# Side-chain swaps in a nanobody against an alkylated DNA repair protein

The target was an alkylated DNA repair protein from Bacteroidota.

Target sequence: MADLFESYPRQILSHDGEAVYYGAIFEIAEARSLFDALHAQTPWKHDEVVMFGKKIVTKRKMAWYADNGLAYTYASSRKEALPWTPLLLKIREQVARLSGHTYNSCLLNLYHNGGEAMGWHADNEKELQKGGAIASLSLGARRKFAFKHRKDASRVDVWLDNGSLLVMKGALQEHWLHRLPPTQKVGEPRINLTFRTIKPL

Starting nanobody, numbered sequentially rather than by an antibody scheme: QVQLQESGGGLVQAGGSLRLSCAASAADGFFTLMGWYRQAPGKERAAAAAAEEDGTAIAADSVKGRFTISRDNAKNTVYLQMNSLKPEDTAVYYCAALREGLFNSQYWGQGTQVTVSS

Backbone model:
Amino acid sequence: MADLFESYPRQILSHDGEAVYYGAIFEIAEARSLFDALHAQTPWKHDEVVMFGKKIVTKRKMAWYADNGLAYTYASSRKEALPWTPLLLKIREQVARLSGHTYNSCLLNLYHNGGEAMGWHADNEKELQKGGAIASLSLGARRKFAFKHRKDASRVDVWLDNGSLLVMKGALQEHWLHRLPPTQKVGEPRINLTFRTIKPL
Amino acid sequence: QVQLQESGGGLVQAGGSLRLSCAASAADGFFTLMGWYRQAPGKERAAAAAAEEDGTAIAADSVKGRFTISRDNAKNTVYLQMNSLKPEDTAVYYCAALREGLFNSQYWGQGTQVTVSS
């Protein structure tokens, strides 16, 4: 046998950027407590748009937090930030310390079950600091997260466990797409906290 | 950044045909809706036709039976076949697309002029 001990943190991409998986950074009981607190306290809202006479409502819910005075424009849709809560500031401090980066915003996503997903995309909006780190903290249900390279055949999957941290940085957003695939195997909710650095206007 | 590039516009006689195409540049390849709006002189921009990811067509009553929409998801490209063109079809045609990502995101092309002469 060659038993390999999982060693964290672990770089999971072979080229054209960095994705560092830290595994769980909270004990199971603490991760559950964080999930319960955030689920109860966050002012969750669906995202909505009308196009071609159809109202499209994103089934997952979200809330966006940022330092005072920041605004985020995503594909021509300006989003107003909520003020940080003490809980989110504590989480941000721990994520910043572990990753060695600083963040001034957090987008929370609530996926009610495995049928709620996120399609292929990159986090390359003009408001983001180029080459900056993006930290993704997962709470609740375990979900698969997938990367595919824009130009070659490379693909990487990682399982995002309850309480786990994934940090994406370097050239990743220029060369890779990522998604949260749908699954019928998961009935329990997941909260994702994505910390980013928004550059001032 | 996603950019939409239209092509295929131009001048055509009434009764003629044109085929518009729109390709998403630097695209991630996952659009819930792709289609066309048009804006005639002095009018508000209005939806003309769109295709869902599975190819299901949406068309305004004014173009049903004359315009056919299709898409090639591998190329992130939507096509509008415009037949039996009338002078009232004269407009700037804007490619438009919707992607469900971090937020619901609308993307718009620069527009291509279609002119139908009597």

All structures and effects on binding described here were predicted by computer, not measured in a laboratory.

## The middle of CDR3

The first mutant, Leu102Ala in the binder's CDR3, ranked level with the starting design. Leucine had rested against the target's Tyr74, Leu107 and Arg196, whereas alanine made only a backbone hydrogen bond to target Arg60. The leucine's nonpolar contacts seemed dispensable, but with nothing gained, the starting design remained the template, the best design so far and the basis of the next mutant.

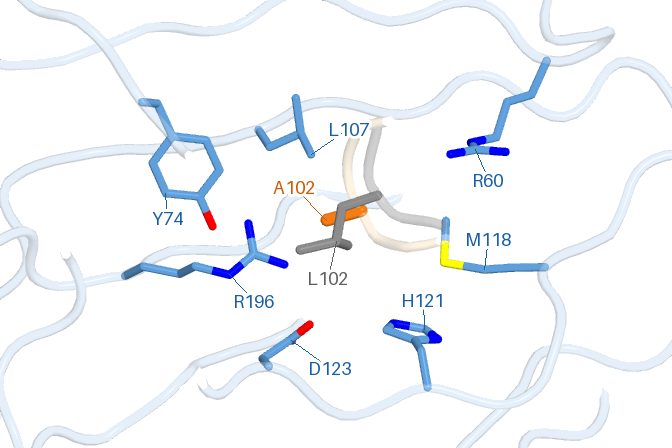
Leu102Ala near target Arg60, Tyr74, Leu107 and Arg196, with the old side chain gray, the new one orange and target residues blue. The close-ups each come from a single predicted structure, whose polar contacts are dashed; a bond that most other predictions lack is treated as absent in the text.

Pairing Gly35Met in CDR1 with Ser105Tyr in CDR3 gave a mutant that ranked far worse. The glycine had only grazed target Phe52, and the serine had lain against target Tyr74. Both swaps added bulk, but the mutant could not be placed reliably on the target, so no contacts were available to show which was responsible.

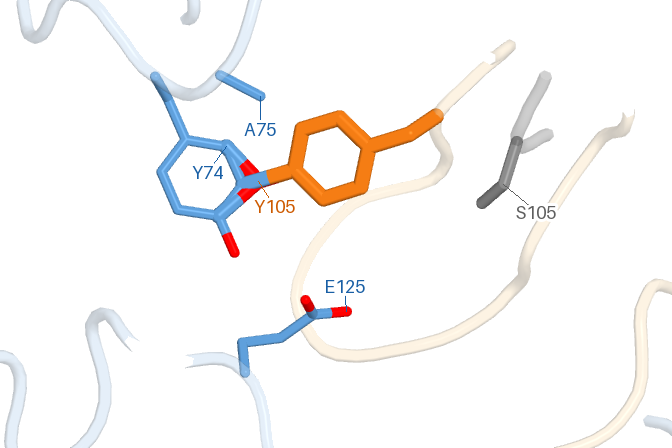
Ser105Tyr with target Tyr74, Ala75 and Glu125.

Asn104Leu, in CDR3, outperformed the template in silico. Asparagine had touched target Val49 and hydrogen-bonded to Thr58. Leucine gave up that bond, kept the backbone bond to target Asp47, and settled against Asp47, Glu48, Val49, Ile56 and Thr58. A branched hydrocarbon probably suited the valine and isoleucine of these strands better than a polar amide did. The binder's Glu100 also reached target Arg60, and this mutant became the template.

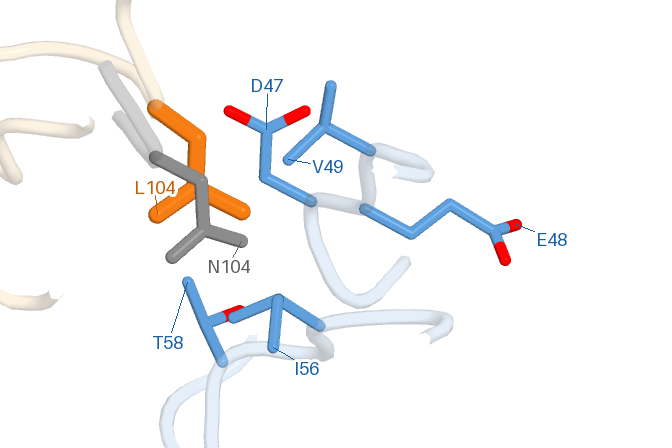
Asn104Leu with target Asp47, Glu48, Val49, Ile56 and Thr58.

Arg99Leu, also in CDR3, left the ranking essentially unchanged and was not kept. Arginine had skimmed the target's His121 and Asn124, and leucine merely brushed Trp120. Neither engaged this target loop firmly, which may explain why removing the charge mattered so little.

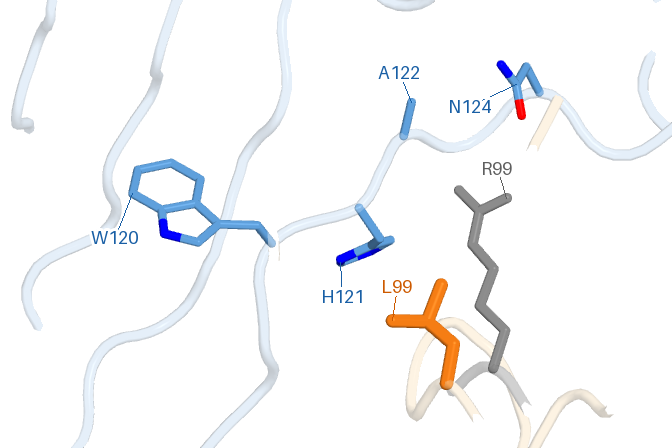
Arg99Leu with target Trp120, His121 and Asn124.

## Around target Met51 and Phe52

The CDR1 swap Gly35Pro underperformed in silico. Proline pressed against target Met51 and Phe52, where glycine had hardly made contact. However, the binder's Leu33 shifted from Phe52 to Met51, and its Gln106 lost a hydrogen bond to the backbone of target Val50. The added contacts evidently did not compensate, perhaps because Phe52 needed the space that glycine left open, or because proline strained the binder's backbone.

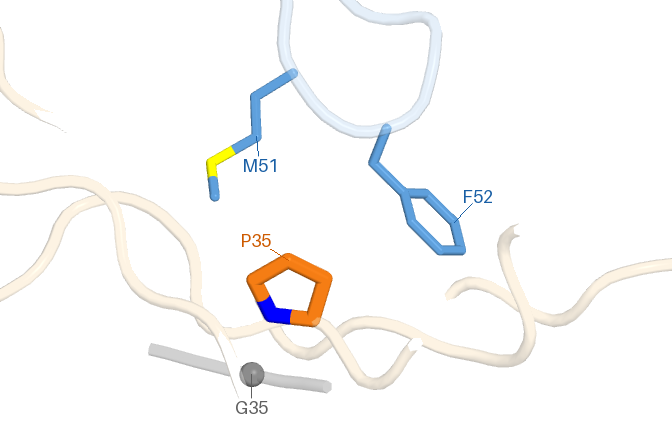
Gly35Pro with target Met51 and Phe52.

A mutant combining Phe30Lys in CDR1 with Leu98Phe in CDR3 also ranked worse. Phe30 had leaned on target Trp120 and Leu177, while lysine found no lasting partner. Phe98 met the same target residues as the leucine (Val49, Met51 and Ile56), but the binder's Leu33 lost touch with Ile56 and Gln106 lost its bond to Val50. Crowding by the larger ring was plausible, although it could not be separated from the change at position 30.

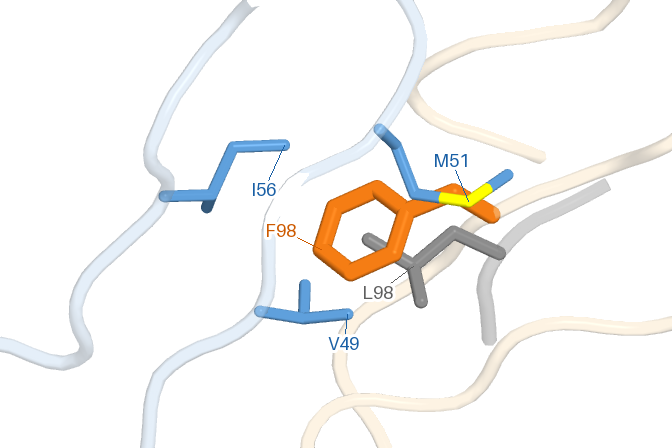
Leu98Phe with target Val49, Met51 and Ile56.

## The target loop from Gly119 to Glu127

Together, Leu33Met in CDR1 and Ser105Arg in CDR3 ranked better and were carried into the template. Methionine preserved the leucine's contacts with target Phe52 and Ile56. Serine had by now only grazed target Ala75, whereas arginine lay along Tyr74 and formed salt bridges with Glu125 and Glu127, despite the nearby positive charge of Lys126. The binder's Asp28 also gained a hydrogen bond to target Asn124. A long cationic side chain was a reasonable match for the two glutamates, but neither swap was tested alone.

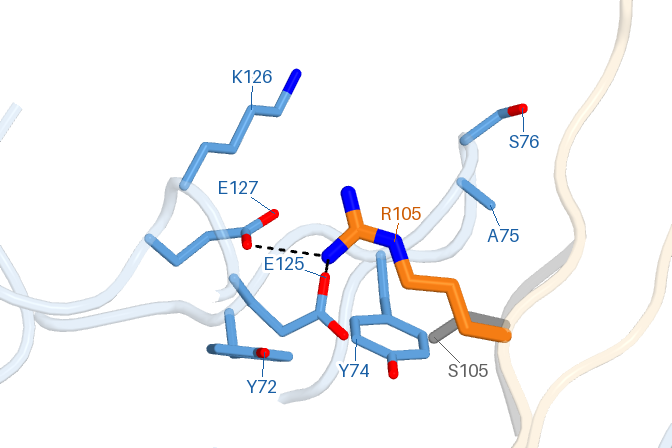
Ser105Arg with target Tyr74, Glu125, Lys126 and Glu127.

Tyr107Arg, at the end of CDR3, underperformed the new template in silico. The tyrosine had made only glancing contact with target Met51, and arginine formed a salt bridge with Glu125. Meanwhile, the binder's Phe30 came away from target Trp120, and Asp28 lost close contact with target Arg150. Since the binder's Arg105 already paired with Glu125, another cation may have offered too little to offset the loosening of CDR1.

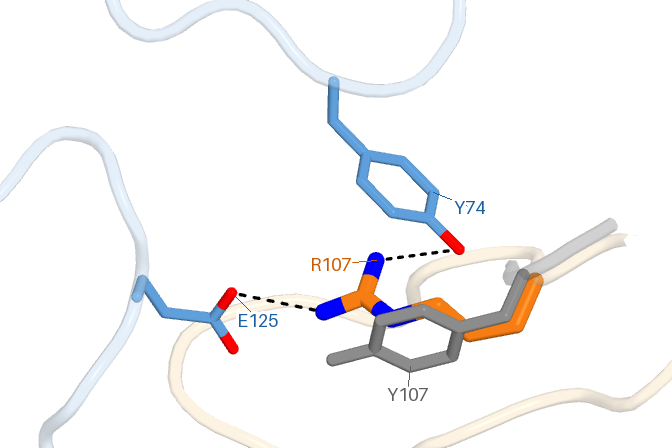
Tyr107Arg with target Tyr74 and Glu125.

Phe30Arg in CDR1, combined with Gly101Ala in CDR3, ranked on a par with the template and was set aside. Arginine lost the phenylalanine's contact with target Trp120 and found no stable replacement, while alanine retained the glycine's backbone hydrogen bond to target Arg60. The aromatic ring at position 30 therefore appeared to be inessential.

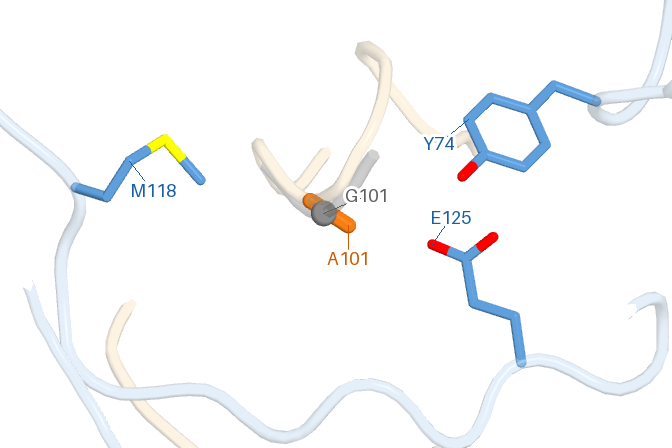
Gly101Ala with target Tyr74, Met118 and Glu125.

The CDR3 double mutant Arg105Val and Tyr107Arg ranked worse. Valine still touched target Tyr74 but could not form salt bridges with Glu125 and Glu127. Arg107 did not take over that role, as it only skirted Met51 and Glu125, and the binder's Asp28 lost its bond to target Asn124. Because Tyr107Arg had been unfavorable alone, the valine's share of the decline was uncertain.

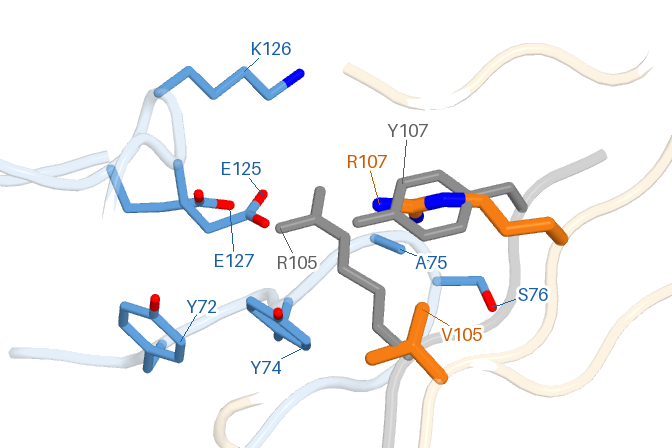
Arg105Val and Tyr107Arg with target Tyr74, Glu125, Lys126 and Glu127.

Phe30Asp in CDR1 with Gly101Ser in CDR3 outperformed the template in silico and replaced it. Where phenylalanine had simply rested on target Trp120, aspartate touched Gly119 and Trp120 and hydrogen-bonded to the Trp120 backbone through both its side chain and its own backbone. Serine met target His121 and hydrogen-bonded to Glu125, while the backbone bond to Arg60 passed from binder position 101 to Leu102. The binder's Arg99 gained bonds to target Ala122 and Asn124, although Asp28 lost its own to Asn124. Short polar side chains apparently suited this loop's exposed backbone and polar groups, but the gain could be assigned only to the pair.

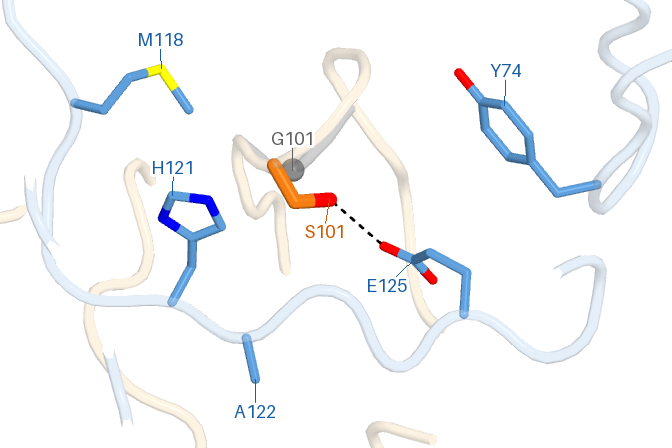
Gly101Ser with target His121, Ala122 and Glu125.

## The flanks of the interface at target Phe52 and Tyr74

With Gly35Asn in CDR1 and Arg105Thr in CDR3, the design ranked far worse. Threonine kept contact with target Tyr74 but lacked the arginine's salt bridges to Glu125 and Glu127 and its hydrogen bond to Tyr72. Asparagine lodged against target Met51, and both Met33 and the framework Tyr37 of the binder lost their close fit to Phe52. The disturbance resembled that seen with proline and again suggested a shortage of room at position 35, though the lost arginine may have contributed.

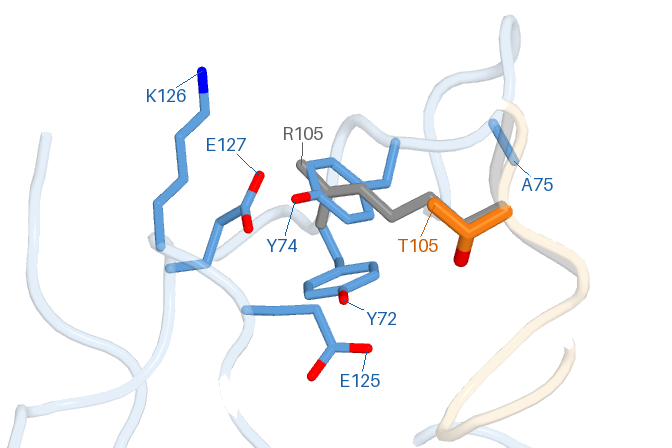
Arg105Thr with target Tyr72, Tyr74, Glu125 and Glu127.

Met33Asn in CDR1, made alongside Arg105Tyr in CDR3, performed comparably to the template and was not adopted. Asparagine retained target Phe52 but not Ile56, and tyrosine lay against Glu125 without the arginine's salt bridges or its bond to Tyr72. The contacts did not explain why these losses were tolerated. The result implied that a charge at position 105 was not essential, and it shifted suspicion for the earlier Gly35Met and Ser105Tyr result toward the methionine.

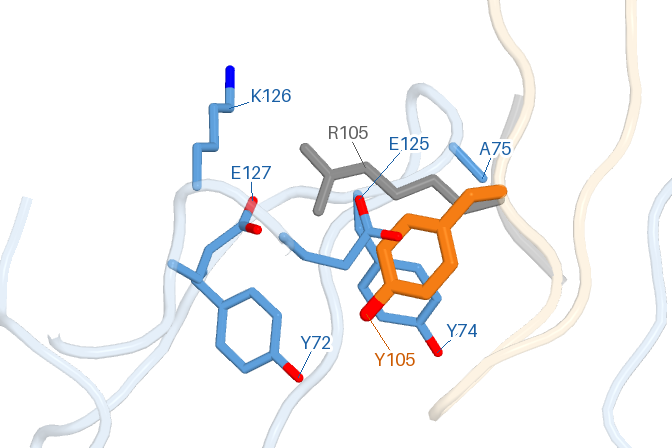
Arg105Tyr with target Tyr72, Tyr74, Glu125 and Glu127.

## The tips of CDR1 and CDR3

Asp28Gly in CDR1 plus Leu102Ala in CDR3 ranked about the same as the template, which was retained. Glycine gave up the salt bridge to target Arg150. Alanine kept the backbone bond to target Arg60 but shed the leucine's contacts with Tyr72, Leu107, Leu128 and Arg196. Neither side chain seemed to contribute much to the predicted binding.

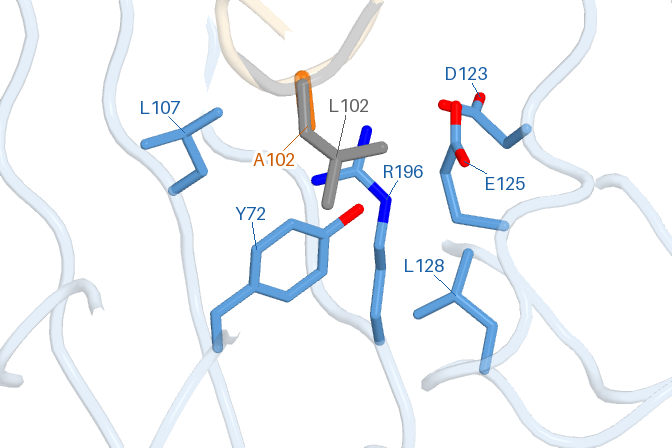
Leu102Ala with target Tyr72, Leu107, Leu128 and Arg196.

Combining Leu102Ala with the CDR2 swap Ala57Thr likewise produced no appreciable change in rank, and neither swap was kept. Binder position 57 had no persistent target contact with either residue. Ala102 again held only its backbone bond to target Arg60, and the binder's Ser101 and Arg105 lost hydrogen bonds to target Glu125 and Tyr72, respectively, at no evident cost.

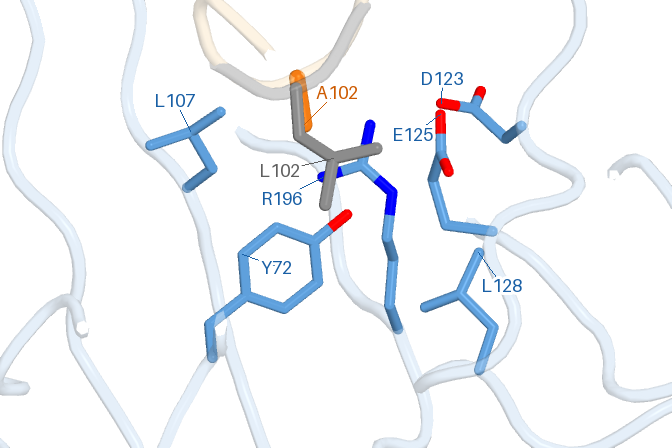
Leu102Ala with target Tyr72, Leu107, Glu125 and Arg196.

Asp28Gly alone matched the template in silico without displacing it. The salt bridge to target Arg150 gave way to faint contact with Arg150 and Leu177. This isolated swap indicated that the ion pair added little, possibly because it lay at the rim of the interface, where water competes for charged groups.

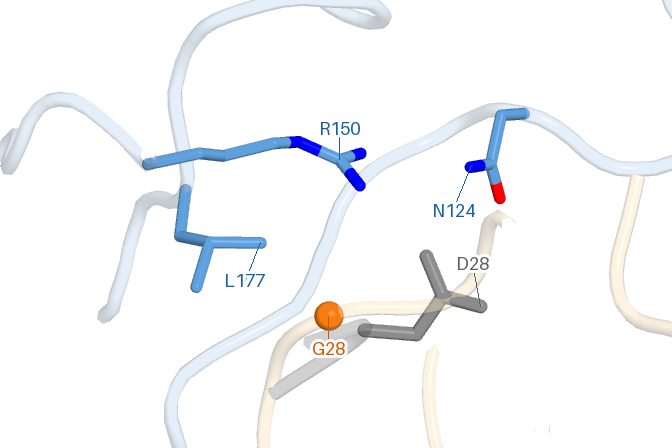
Asp28Gly with target Asn124, Arg150 and Leu177.

The adjacent CDR3 swaps Phe103Leu and Leu104Tyr underperformed in silico by a wide margin. Phe103 had nestled among target Asp47, Met62, Trp64, Tyr72, Lys79 and Leu107; leucine touched Tyr74 but no longer reached Trp64, Lys79 or Leu107. Tyr104 kept the side-chain contacts of Leu104, while its backbone bond moved from target Tyr74 to Ala75. Farther off, the binder's Asp30 and Arg99 lost bonds to the backbones of target Trp120 and Ala122. An underfilled pocket at 103, excess bulk at 104, or both could have unseated the loop.

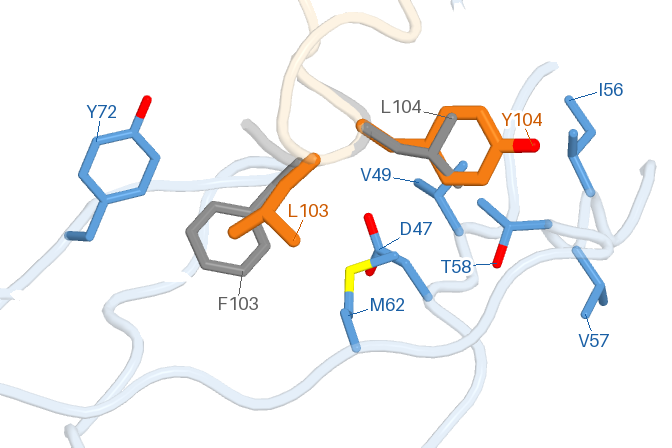
Phe103Leu and Leu104Tyr with target Asp47, Val49, Ile56, Met62 and Tyr72.

Arg99Leu with Gln106Ser, both in CDR3, ranked alongside the template and was not taken forward. Leucine abandoned the arginine's hydrogen bonds to target Ala122 and Asn124 and its salt bridge to Glu125. Serine still touched target Met51 but lost the glutamine's contact with Val49 and its bond to the Val50 backbone. These polar links seemed expendable, though the contacts did not reveal why.

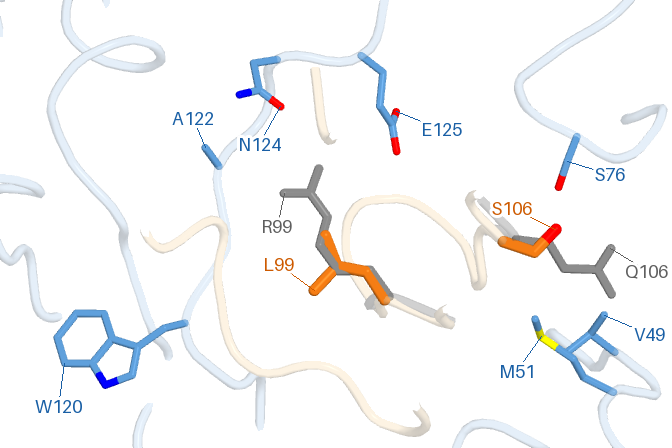
Arg99Leu and Gln106Ser with target Val49, Met51, Ala122, Asn124 and Glu125.

## What the target favored in a binder

The best design overall carried Phe30Asp, Leu33Met, Gly101Ser, Asn104Leu and Ser105Arg. It ranked far better than the starting nanobody, and its interface was predicted with confidence.

Its sequence was: QVQLQESGGGLVQAGGSLRLSCAASAADGDFTMMGWYRQAPGKERAAAAAAEEDGTAIAADSVKGRFTISRDNAKNTVYLQMNSLKPEDTAVYYCAALRESLFLRQYWGQGTQVTVSS

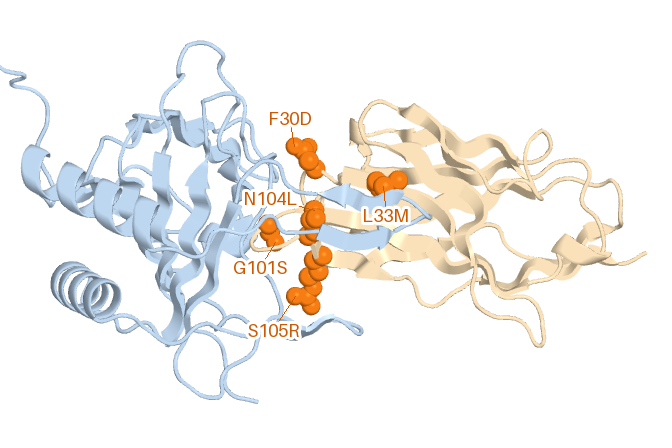
The whole final complex, with the target pale blue, the binder pale orange and the side chains that differ from the start as orange spheres.

The predictions favored a nonpolar core centered on CDR3. Leucine at binder position 104, against target Val49 and Ile56, was the only swap to improve the ranking on its own. It was best accompanied by Phe103 in the pocket lined by target Met62, Trp64 and Tyr72, and by Leu98 against Val49, Met51 and Ile56, although the evidence for these two came from double mutants. Target Phe52 was enclosed by the binder's Met33, Tyr37, Ala47, Ala50 and Ala96, with glycine at position 35 apparently leaving it room.

Along the target loop from Gly119 to Glu127, the predictions favored polar partners: aspartate at binder position 30 for the Trp120 backbone, serine at 101 for Glu125, and arginine at 105 for Glu125 and Glu127. Each arrived with another swap, and tyrosine at 105 was tolerated alongside Asn33. The binder's side chains at 28, 57, 99, 102 and 106 accepted the replacements tried with little predicted effect.

The changes to avoid, on this computed evidence, were a residue larger than glycine at binder position 35, arginine at 107, and the pairings of Leu103 with Tyr104 and Lys30 with Phe98. A new contact or salt bridge did not improve the ranking in the mutants where it came with a poorer fit around target Phe52 or Trp120.